Student: The target is a TNase-like domain-containing protein from Alphaproteobacteria, possibly just one domain of it: MILLAAALACAPVATDGDSIRLCSGERVRLLGVDAPELGGCHPRGRHCAPGDPIASRDNLRRLIEGKALKIERIAKDRYGRTIARVRVNGRDLSCAQLAGGFAIYRRDWDNGLRIWKECGR

The starting binder is a nanobody: EVQLVESGGGLVKPGGSLRLSCAASGFTRRLGFMFWFRQAPGKEREFVSAIGPNGTTPYADSVKGRFTISRDNAKNSLYLQMNSLRAEDTAVYYCVTNQLVDGDLNTYWGQGTLVTVSS

The two are predicted to dock like this:
């Protein structure tokens, strides 16, 4: 049963509730939302997102599992992460994490209020 | 299933005020954000405002300072207080929400209520 393990080794992985690592090694961060951190919250001058980081990550994991991702890349941050809108079956994942209560909205990370237009589609 | 019904639209002169209401039924506590969108004749739908469970209330720049979104969780109602109305605010206003069900994001729209701002 070797082939099943190999197939699972090359799939996108939710690393936390707002981040996905692609098979290419590209790190993708969902536009405009902030999820609770798995490693704890240590920011200077920002509010930590409340909630259960494991539940948040697991919800994103369920949304992407076995699904094709449509990625609209917006920018790269200074750490090499790609800021993007990510859709599964026509559904925006930032909207899904917000709707489920697994992330909070960050206005300063969503220039032009792009997420709200998507959440009303 | 979620049903949204808007009311409170009408004809008003520039500078006037209206208060829109949206009665929601059938939704679960999982509705995080509720929204107002509008669509003027011949134009695309436009985001107006949203209200989140934590008091977050983003507004489109065109309405900021004139419109106030609020919600009443006991009545399952969403409101939009519109002050200093302008002709360009003429549109059908829609109450909108989404619900995450078993990994599927469902979006629900009301039928709309017409606001006409004319002298």
């Amino acid at each position: 049963m070797i082939l099943l393990a190999a197939a699972l080794a090359c799939a996108p992985v939710a690393t936390d509730g707002d981040s996905i690592r692609l098979c290419s090694g590209e790190r993708v961060r969902l536009l405009g939302v902030d999820a609770p951190e798995l490693g704890g919250c240590h920011p200077r001058g920002r509010h930590c997102a409340p909630g259960d980081p494991i539940a948040s990550r697991d919800n994103l994991r369920r949304l992407i599992e076995g699904k094709a991702l449509k990625i609209e890349r917006i920018a790269k941050d200074r750490y090499g992460r790609t800021i993007a809108r990510v859709r599964v079956n026509g559904r925006d994942l930032s909207c899904a994490q917000l709707a489920g209560g697994f992330a909070i909205y960050r206005r300063d990370w969503d220039n032009g209020l792009r997420i709200w237009k998507e959440c009303g589609r | 299933e979620v049903q949204l019904v808007e009311s409170g639209g009408g004809l008003v002169k520039p500078g006037g005020s209206l208060r829109l209401s949206c009665a929601a039924s059938g939704f679960t506590r999982r509705l995080g954000f509720m929204f107002w969108f509008r669509q003027a004749p011949g134009k695309e739908r436009e985001f107006v405002s949203a209200i989140g469970p934590n008091g977050t209330t983003p507004y489109a720049d065109s309405v900021k300072g004139r419109f106030t979104i609020s919600r009443d969780n006991a009545k399952n109602s969403l409101y939009l207080q519109m002050n200093s109305l302008r002709a360009e605010d003429t549109a059908v206003y829609y109450c909108v929400t989404n619900q995450l069900v078993d990994g599927d994001l469902n979006t629900y729209w009301g039928q709309g209520t017409l606001v006409t701002v004319s002298s």

Where do they meet?

Tutor: The site includes the target's helical residues Cys95 to Gly100 and Trp116 to Gly120, with Arg91, Tyr105 and Leu113 in loops. The binder's CDR3 lies against the first stretch, while its CDR1, CDR2 and framework gather around the second. Numbering is sequential along each chain, with no antibody scheme. All structures and binding changes here are computed predictions rather than measurements.

Student: What happens with Gly32Gln and Gly103Asp in the binder?

Tutor: These glycines, in CDR1 and CDR3, only graze target Ala99 and Leu63, respectively. The candidate is predicted to bind more tightly and becomes the working design. Gln32 rests against target Ala99 and Gly101, Asp103 forms a salt bridge with target Lys67, and binder Leu100 gains contact with Ala99. Both new side chains reach surface that glycine cannot, so either may contribute.

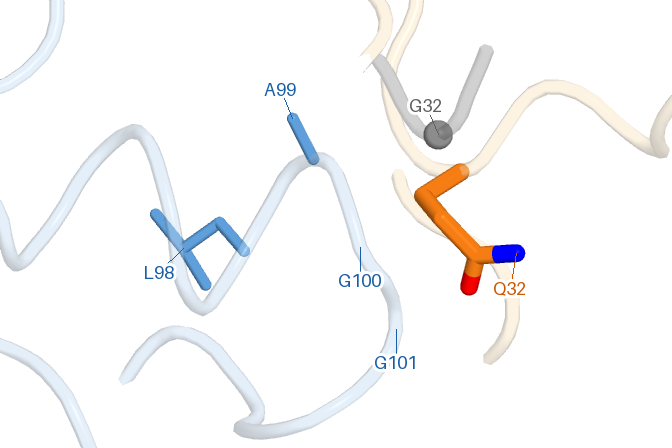
Gly32Gln near target Ala99 and Gly101, with the old residue gray, the new one orange and the target blue. Only one of the repeated predictions is pictured each time, with dashes for its possible hydrogen bonds; the text follows the consensus of the predictions, so the two can differ.

Student: What about Pro58Leu with Thr107Leu?

Tutor: Pro58 in CDR2 lies against target Tyr105 and Trp116. Thr107 in CDR3 contacts target Gly120 and hydrogen-bonds to the Arg121 backbone. The modelled interface deteriorates sharply, leaving no reliable pose from which to read new contacts. Losing proline's rigidity or threonine's hydroxyl could be responsible.

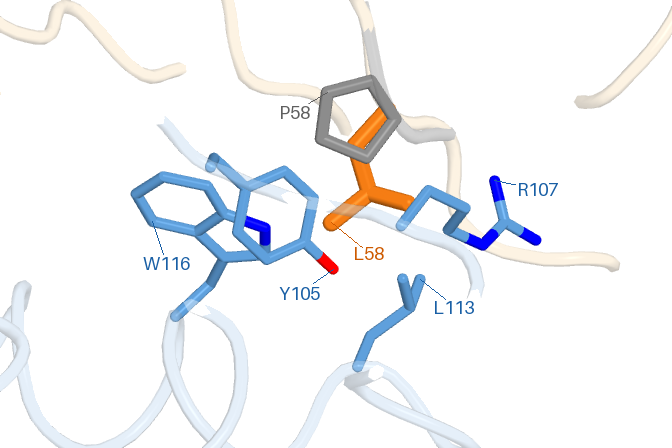
Pro58Leu, overlaid on the earlier pose, near target Tyr105 and Trp116.

Student: And Phe33Tyr with Leu100Glu?

Tutor: Phe33 in CDR1 touches target Leu98 and Trp116, while Leu100 in CDR3 covers target Ala96, Ala99 and Gly100. This candidate is predicted to bind far more weakly, and its placement is uncertain. Burying a carboxylate against that nonpolar patch is probably costly, though the added hydroxyl may matter too.

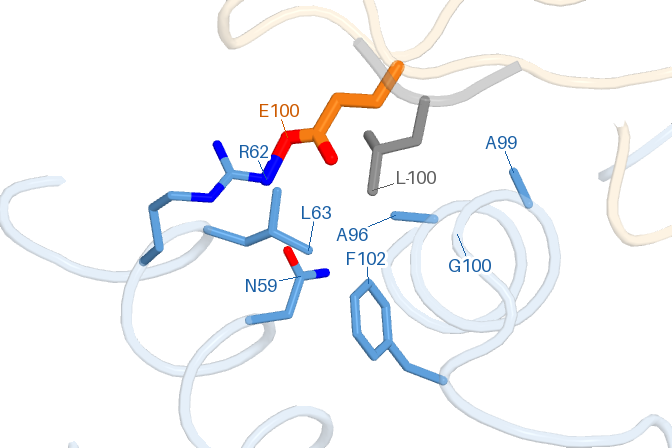
Leu100Glu near target Ala96, Ala99 and Gly100.

Student: How do Asn98Lys and Leu105Ile fare?

Tutor: Both are in CDR3. Asn98 hydrogen-bonds to the backbone of target Cys119. Leu105 nestles against target Arg91, Cys95 and Ala96, with a backbone hydrogen bond to Arg91. The pair is computed to be strongly unfavorable, with no dependable pose. Lysine's charge or isoleucine's branching near the backbone may fit poorly.

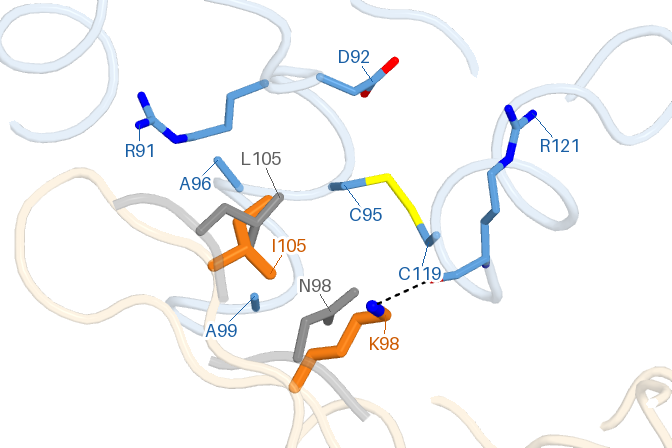
Leu105Ile and Asn98Lys near target Arg91, Cys95 and Cys119.

Student: What do Ala50Tyr and Tyr59Glu do in CDR2?

Tutor: Ala50 sits against target Trp116, and Tyr59 just brushes target Leu113. Predicted binding is much weaker, and the arrangement is unresolved. A ring in place of a methyl group may crowd Trp116, although the new charge is another suspect.

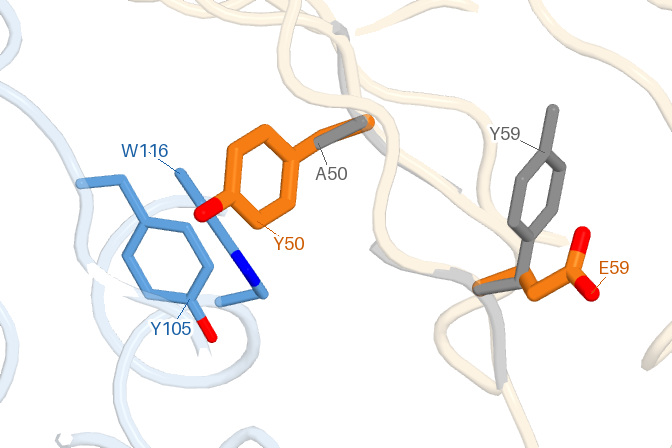
Ala50Tyr and Tyr59Glu, overlaid on the earlier pose, near target Tyr105 and Trp116.

Student: And Ala50Trp with Gln99Ile?

Tutor: Ala50 again starts beside target Trp116, while Gln99 in CDR3 hardly reaches target Ala99. The modelled interface deteriorates severely and cannot be placed with confidence. Both aromatic replacements suggest limited room at binder position 50, but neither is tested alone.

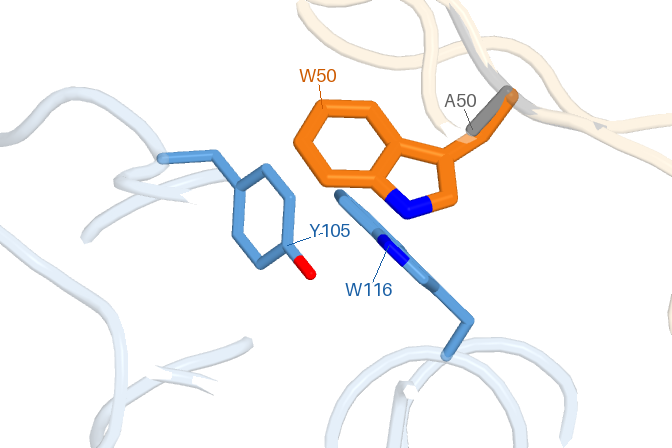
Ala50Trp, overlaid on the earlier pose, near target Tyr105 and Trp116.

Student: What about Val96Tyr and Leu105Tyr in CDR3?

Tutor: Val96 skims target Gly120, and Leu105 occupies the patch around target Cys95. The substitutions are computed to be highly unfavorable. No trustworthy pose emerges, but either tyrosine could be too bulky for the space available.

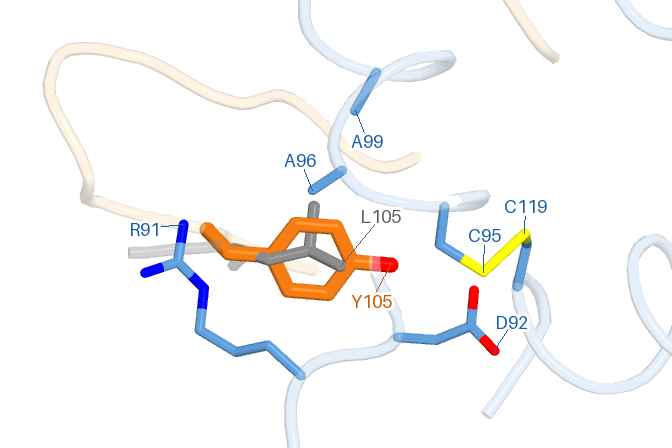
Leu105Tyr near target Arg91, Cys95 and Ala96.

Student: How does Thr56Phe with Gln99Asp compare?

Tutor: Thr56 in CDR2 contacts target Tyr105, and Gln99 lies at the edge of target Ala99. The candidate is predicted to bind more weakly. Phe56 reaches target Tyr105, Arg107 and Trp116, while Asp99 stays peripheral. Some contacts appear elsewhere, but binder Gln32 loses target Ala99 and Gly101, and binder Phe33 loses target Leu98. The binder seems to shift, so a local gain may cost packing farther away.

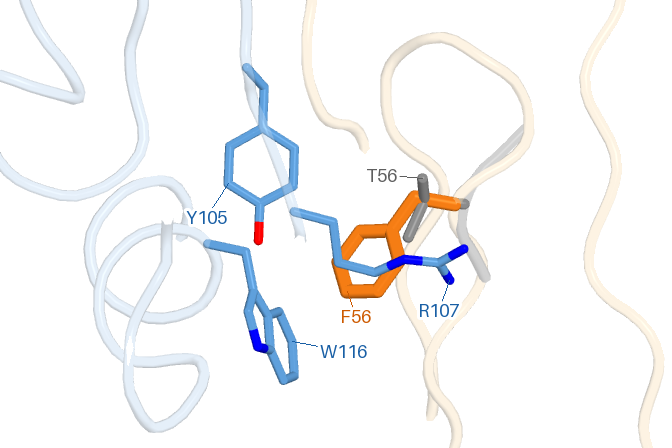
Thr56Phe near target Tyr105, Arg107 and Trp116, with the old binder overlaid on the new pose.

Student: What follows from Asp102Glu and Leu105Glu?

Tutor: Asp102 in CDR3 has only glancing contact with target Leu63, whereas Leu105 covers target Cys95 and Ala96 beside Arg91. Binding is expected to be far weaker, with no settled pose. Glutamate might look like a partner for that arginine, but it probably sacrifices useful nonpolar packing.

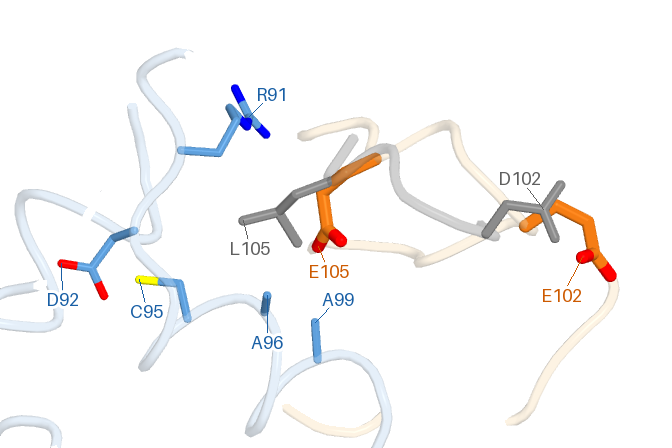
Leu105Glu and Asp102Glu, overlaid on the earlier pose, near target Arg91 and Cys95.

Student: And Phe33Trp with Phe35Trp in CDR1?

Tutor: Both phenylalanines touch target Trp116, with Phe33 also meeting target Leu98 and Phe35 target Cys119. The modelled interface deteriorates greatly, and its geometry becomes unreliable. The larger indole rings may overfill a closely fitted region.

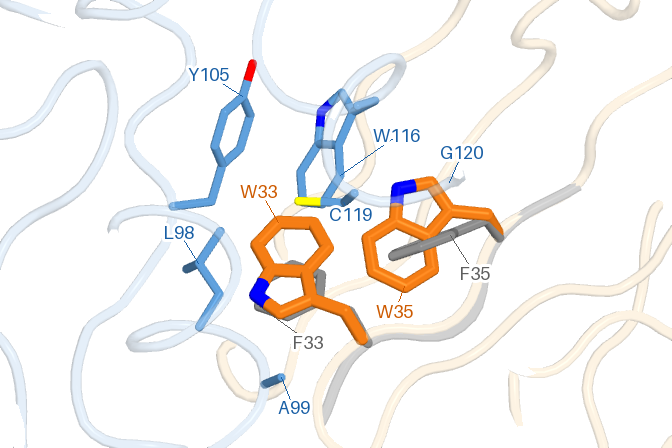
Phe35Trp and Phe33Trp, overlaid on the earlier pose, near target Leu98, Trp116 and Cys119.

Student: What about Pro58Ser and Tyr59Ser?

Tutor: Pro58 leans on target Tyr105 and Trp116, and Tyr59 lightly touches target Leu113. This pair is computed to be very unfavorable, without a credible pose. Two small polar residues plausibly remove nonpolar surface and loosen CDR2.

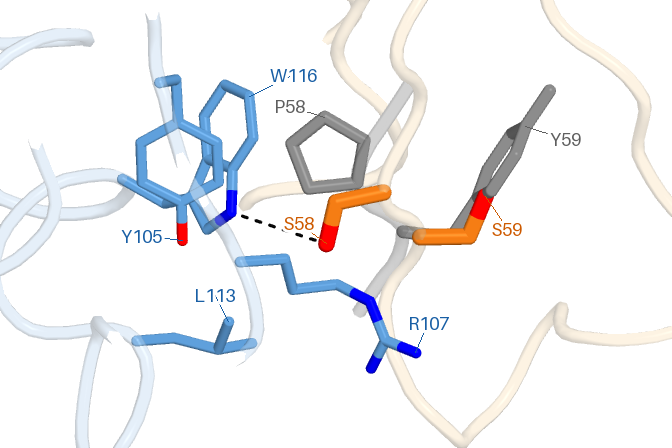
Pro58Ser and Tyr59Ser near target Tyr105, Leu113 and Trp116.

Student: How do Phe35Val and Gly in place of Asp103, that is Asp103Gly, fare?

Tutor: Phe35 contacts target Trp116 and Cys119, and Asp103 pairs with target Lys67. The candidate is predicted to bind much more weakly, and its contacts are uncertain. Valine lacks the ring's reach and glycine cannot form a salt bridge, so either loss could matter.

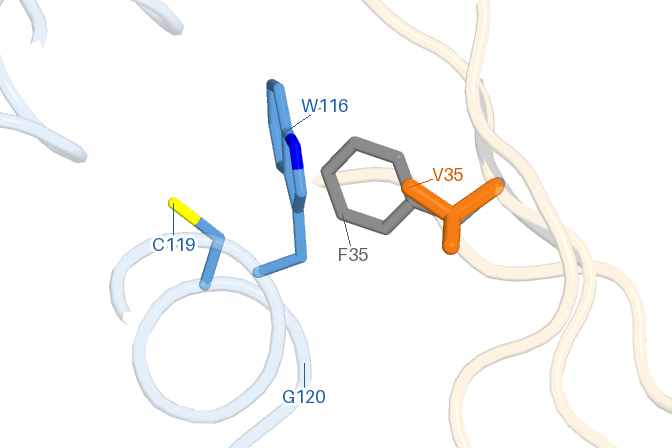
Phe35Val, overlaid on the earlier pose, near target Trp116 and Cys119.

Student: And Thr56Tyr with Leu105Glu?

Tutor: Thr56 meets target Tyr105, while the binder's Leu105 meets target Arg91, Cys95 and Ala96. The modelled interface deteriorates markedly, leaving no clear placement. Glutamate is again a suspect, though an aromatic ring at position 56 may add its own penalty.

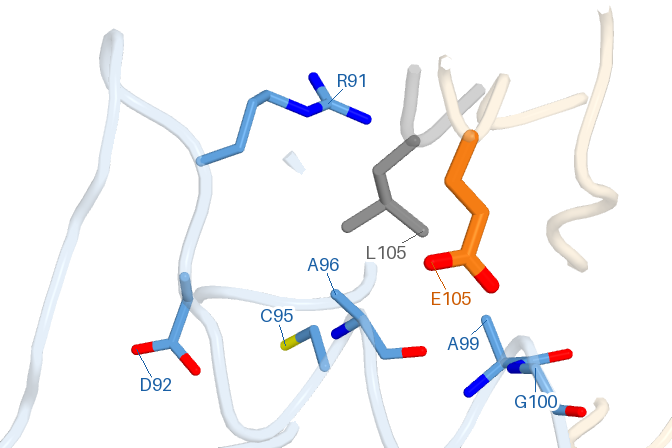
Leu105Glu, overlaid on the earlier pose, near target Arg91, Cys95 and Ala96.

Student: What happens with Phe33Asn and Thr107Ile?

Tutor: Phe33 lies against target Leu98 and Trp116, and Thr107 hydrogen-bonds to the backbone of target Arg121. The combination is computed to be strongly unfavorable, with the pose in doubt. Asparagine offers little hydrophobic surface, and isoleucine keeps threonine's branching without its hydroxyl. Either could explain the result.

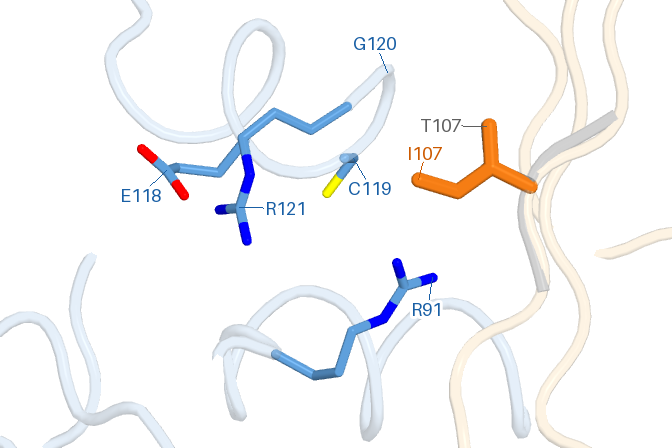
Thr107Ile, overlaid on the earlier pose, near target Gly120 and Arg121.

Student: What about Phe35Tyr with Tyr59Phe?

Tutor: Phe35 rests on target Trp116 and Cys119, and Tyr59 grazes target Leu113. Predicted binding is essentially unchanged, so the working design stays as it is. Both new rings keep the same contacts, suggesting that a hydroxyl matters little here when ring shape is preserved.

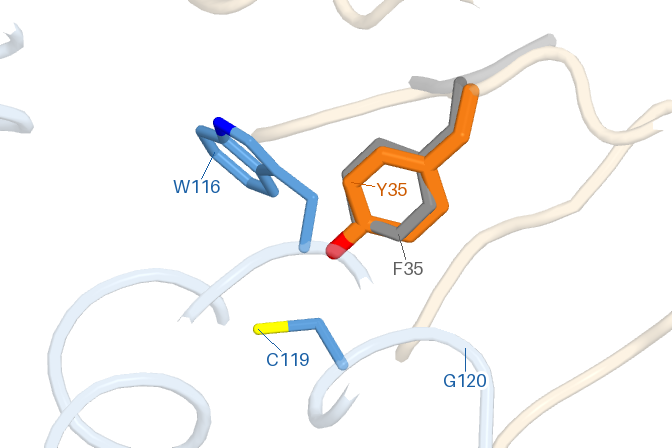
Phe35Tyr near target Trp116, Cys119 and Gly120.

Student: And Gln32Ser with Asn98Lys?

Tutor: Gln32 touches target Ala99 and Gly101, and Asn98 bonds to the backbone of target Cys119. The candidate is predicted to bind far more weakly and has no reliable orientation. Lysine may again bring charge into a poorly suited space, while serine may fall short of glutamine's contacts.

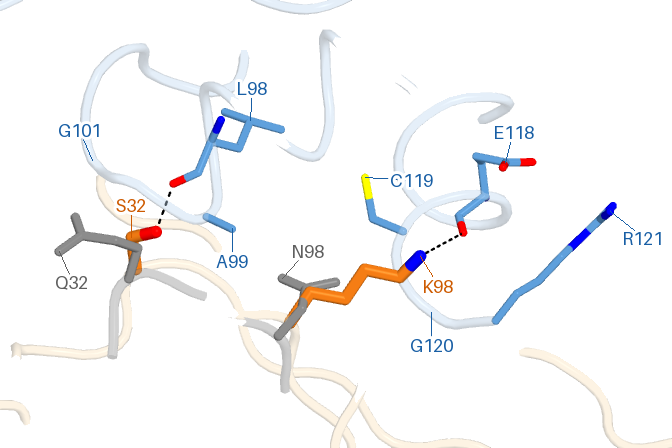
Gln32Ser and Asn98Lys near target Ala99, Gly101 and Cys119.

Student: How do Pro58Phe and Leu105Gln compare?

Tutor: Pro58 adjoins target Tyr105 and Trp116, and Leu105 covers the target's Cys95 patch. The modelled interface deteriorates steeply, with no convincing pose. Phenylalanine may be too large for proline's place, or glutamine too polar for leucine's.

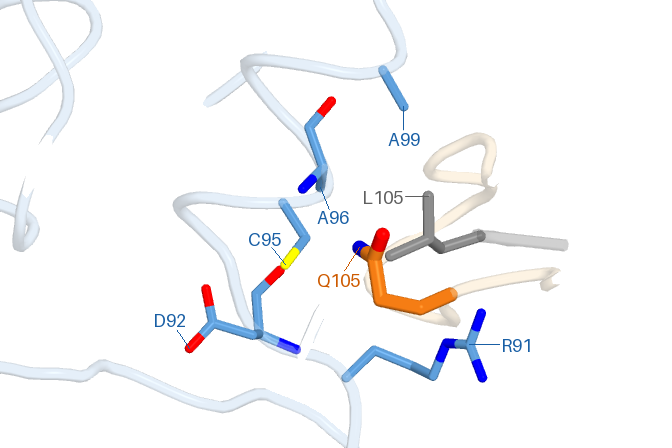
Leu105Gln, overlaid on the earlier pose, near target Arg91, Cys95 and Ala96.

Student: What about Asn98Met with Asp104Glu?

Tutor: Asn98 hydrogen-bonds to the backbone of target Cys119, while Asp104, also in CDR3, has no consistent target contact. The candidate is predicted to bind more tightly and becomes the working design. Met98 fits among target Cys95, Leu98, Ala99 and Cys119, and binder Thr107 gains a hydrogen bond to the Cys119 backbone. Glu104 still has no steady partner. A flexible, uncharged side chain probably suits this nonpolar hollow better than asparagine or lysine, though methionine's effect is not isolated.

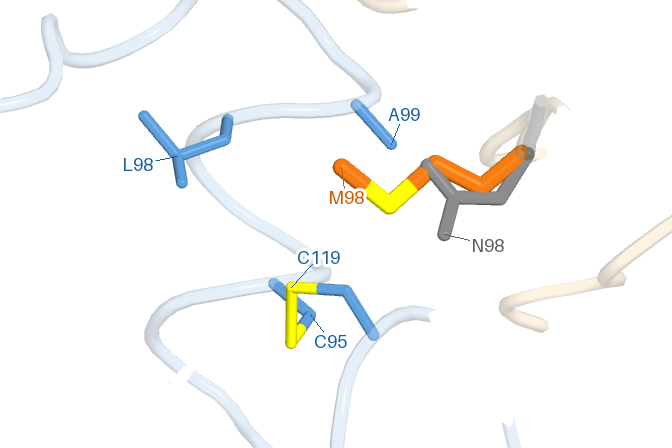
Asn98Met near target Cys95, Leu98, Ala99 and Cys119.

Student: Which design is best overall?

Tutor: The one carrying Gly32Gln, Asn98Met, Gly103Asp and Asp104Glu, which is predicted to bind far more tightly than the start: EVQLVESGGGLVKPGGSLRLSCAASGFTRRLQFMFWFRQAPGKEREFVSAIGPNGTTPYADSVKGRFTISRDNAKNSLYLQMNSLRAEDTAVYYCVTMQLVDDELNTYWGQGTLVTVSS

Its interface is modelled with confidence, and Asp103 now forms its salt bridge with target Arg62.

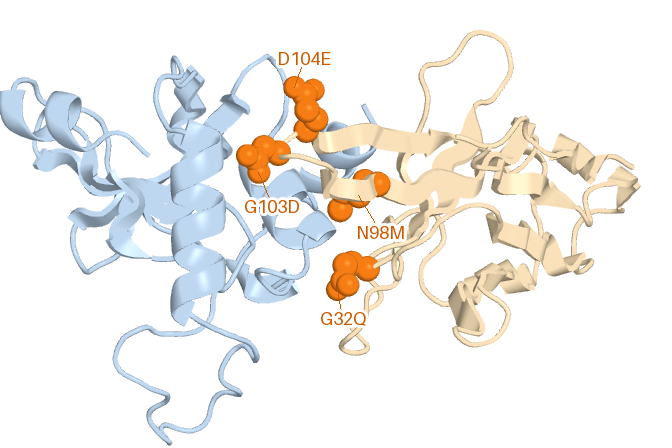
The final complex, with the target pale blue, the binder pale orange and side chains that differ from the start as orange spheres.

Student: So what does this target want from a binder?

Tutor: The predictions favor nonpolar side chains against the target's Cys95 to Gly100 helix, supplied by binder Met98, Leu100, Leu105 and Phe33. At the edges they favor Gln32 reaching target Ala99 and Gly101, and an acidic residue at 103 near target Arg62 or Lys67.

Binder position 35 accepts phenylalanine or tyrosine beside target Cys119. Binder Phe47 covers target Leu113 and Trp116, and the compact Thr56 and Pro58 meet target Tyr105. Around target Gly120, binder Phe37 provides packing, while Thr107 and Trp109 hydrogen-bond to the target's backbone.

Because the substitutions come in pairs, individual blame is tentative. Still, the predictions argue against charge at binder positions 98, 100 and 105, large rings at 50 and 56, resizing the ring at 35, and replacing Phe33, Pro58, Leu105 or Thr107. They favor keeping that closely fitted core and adding contact where the binder leaves nearby surface unused.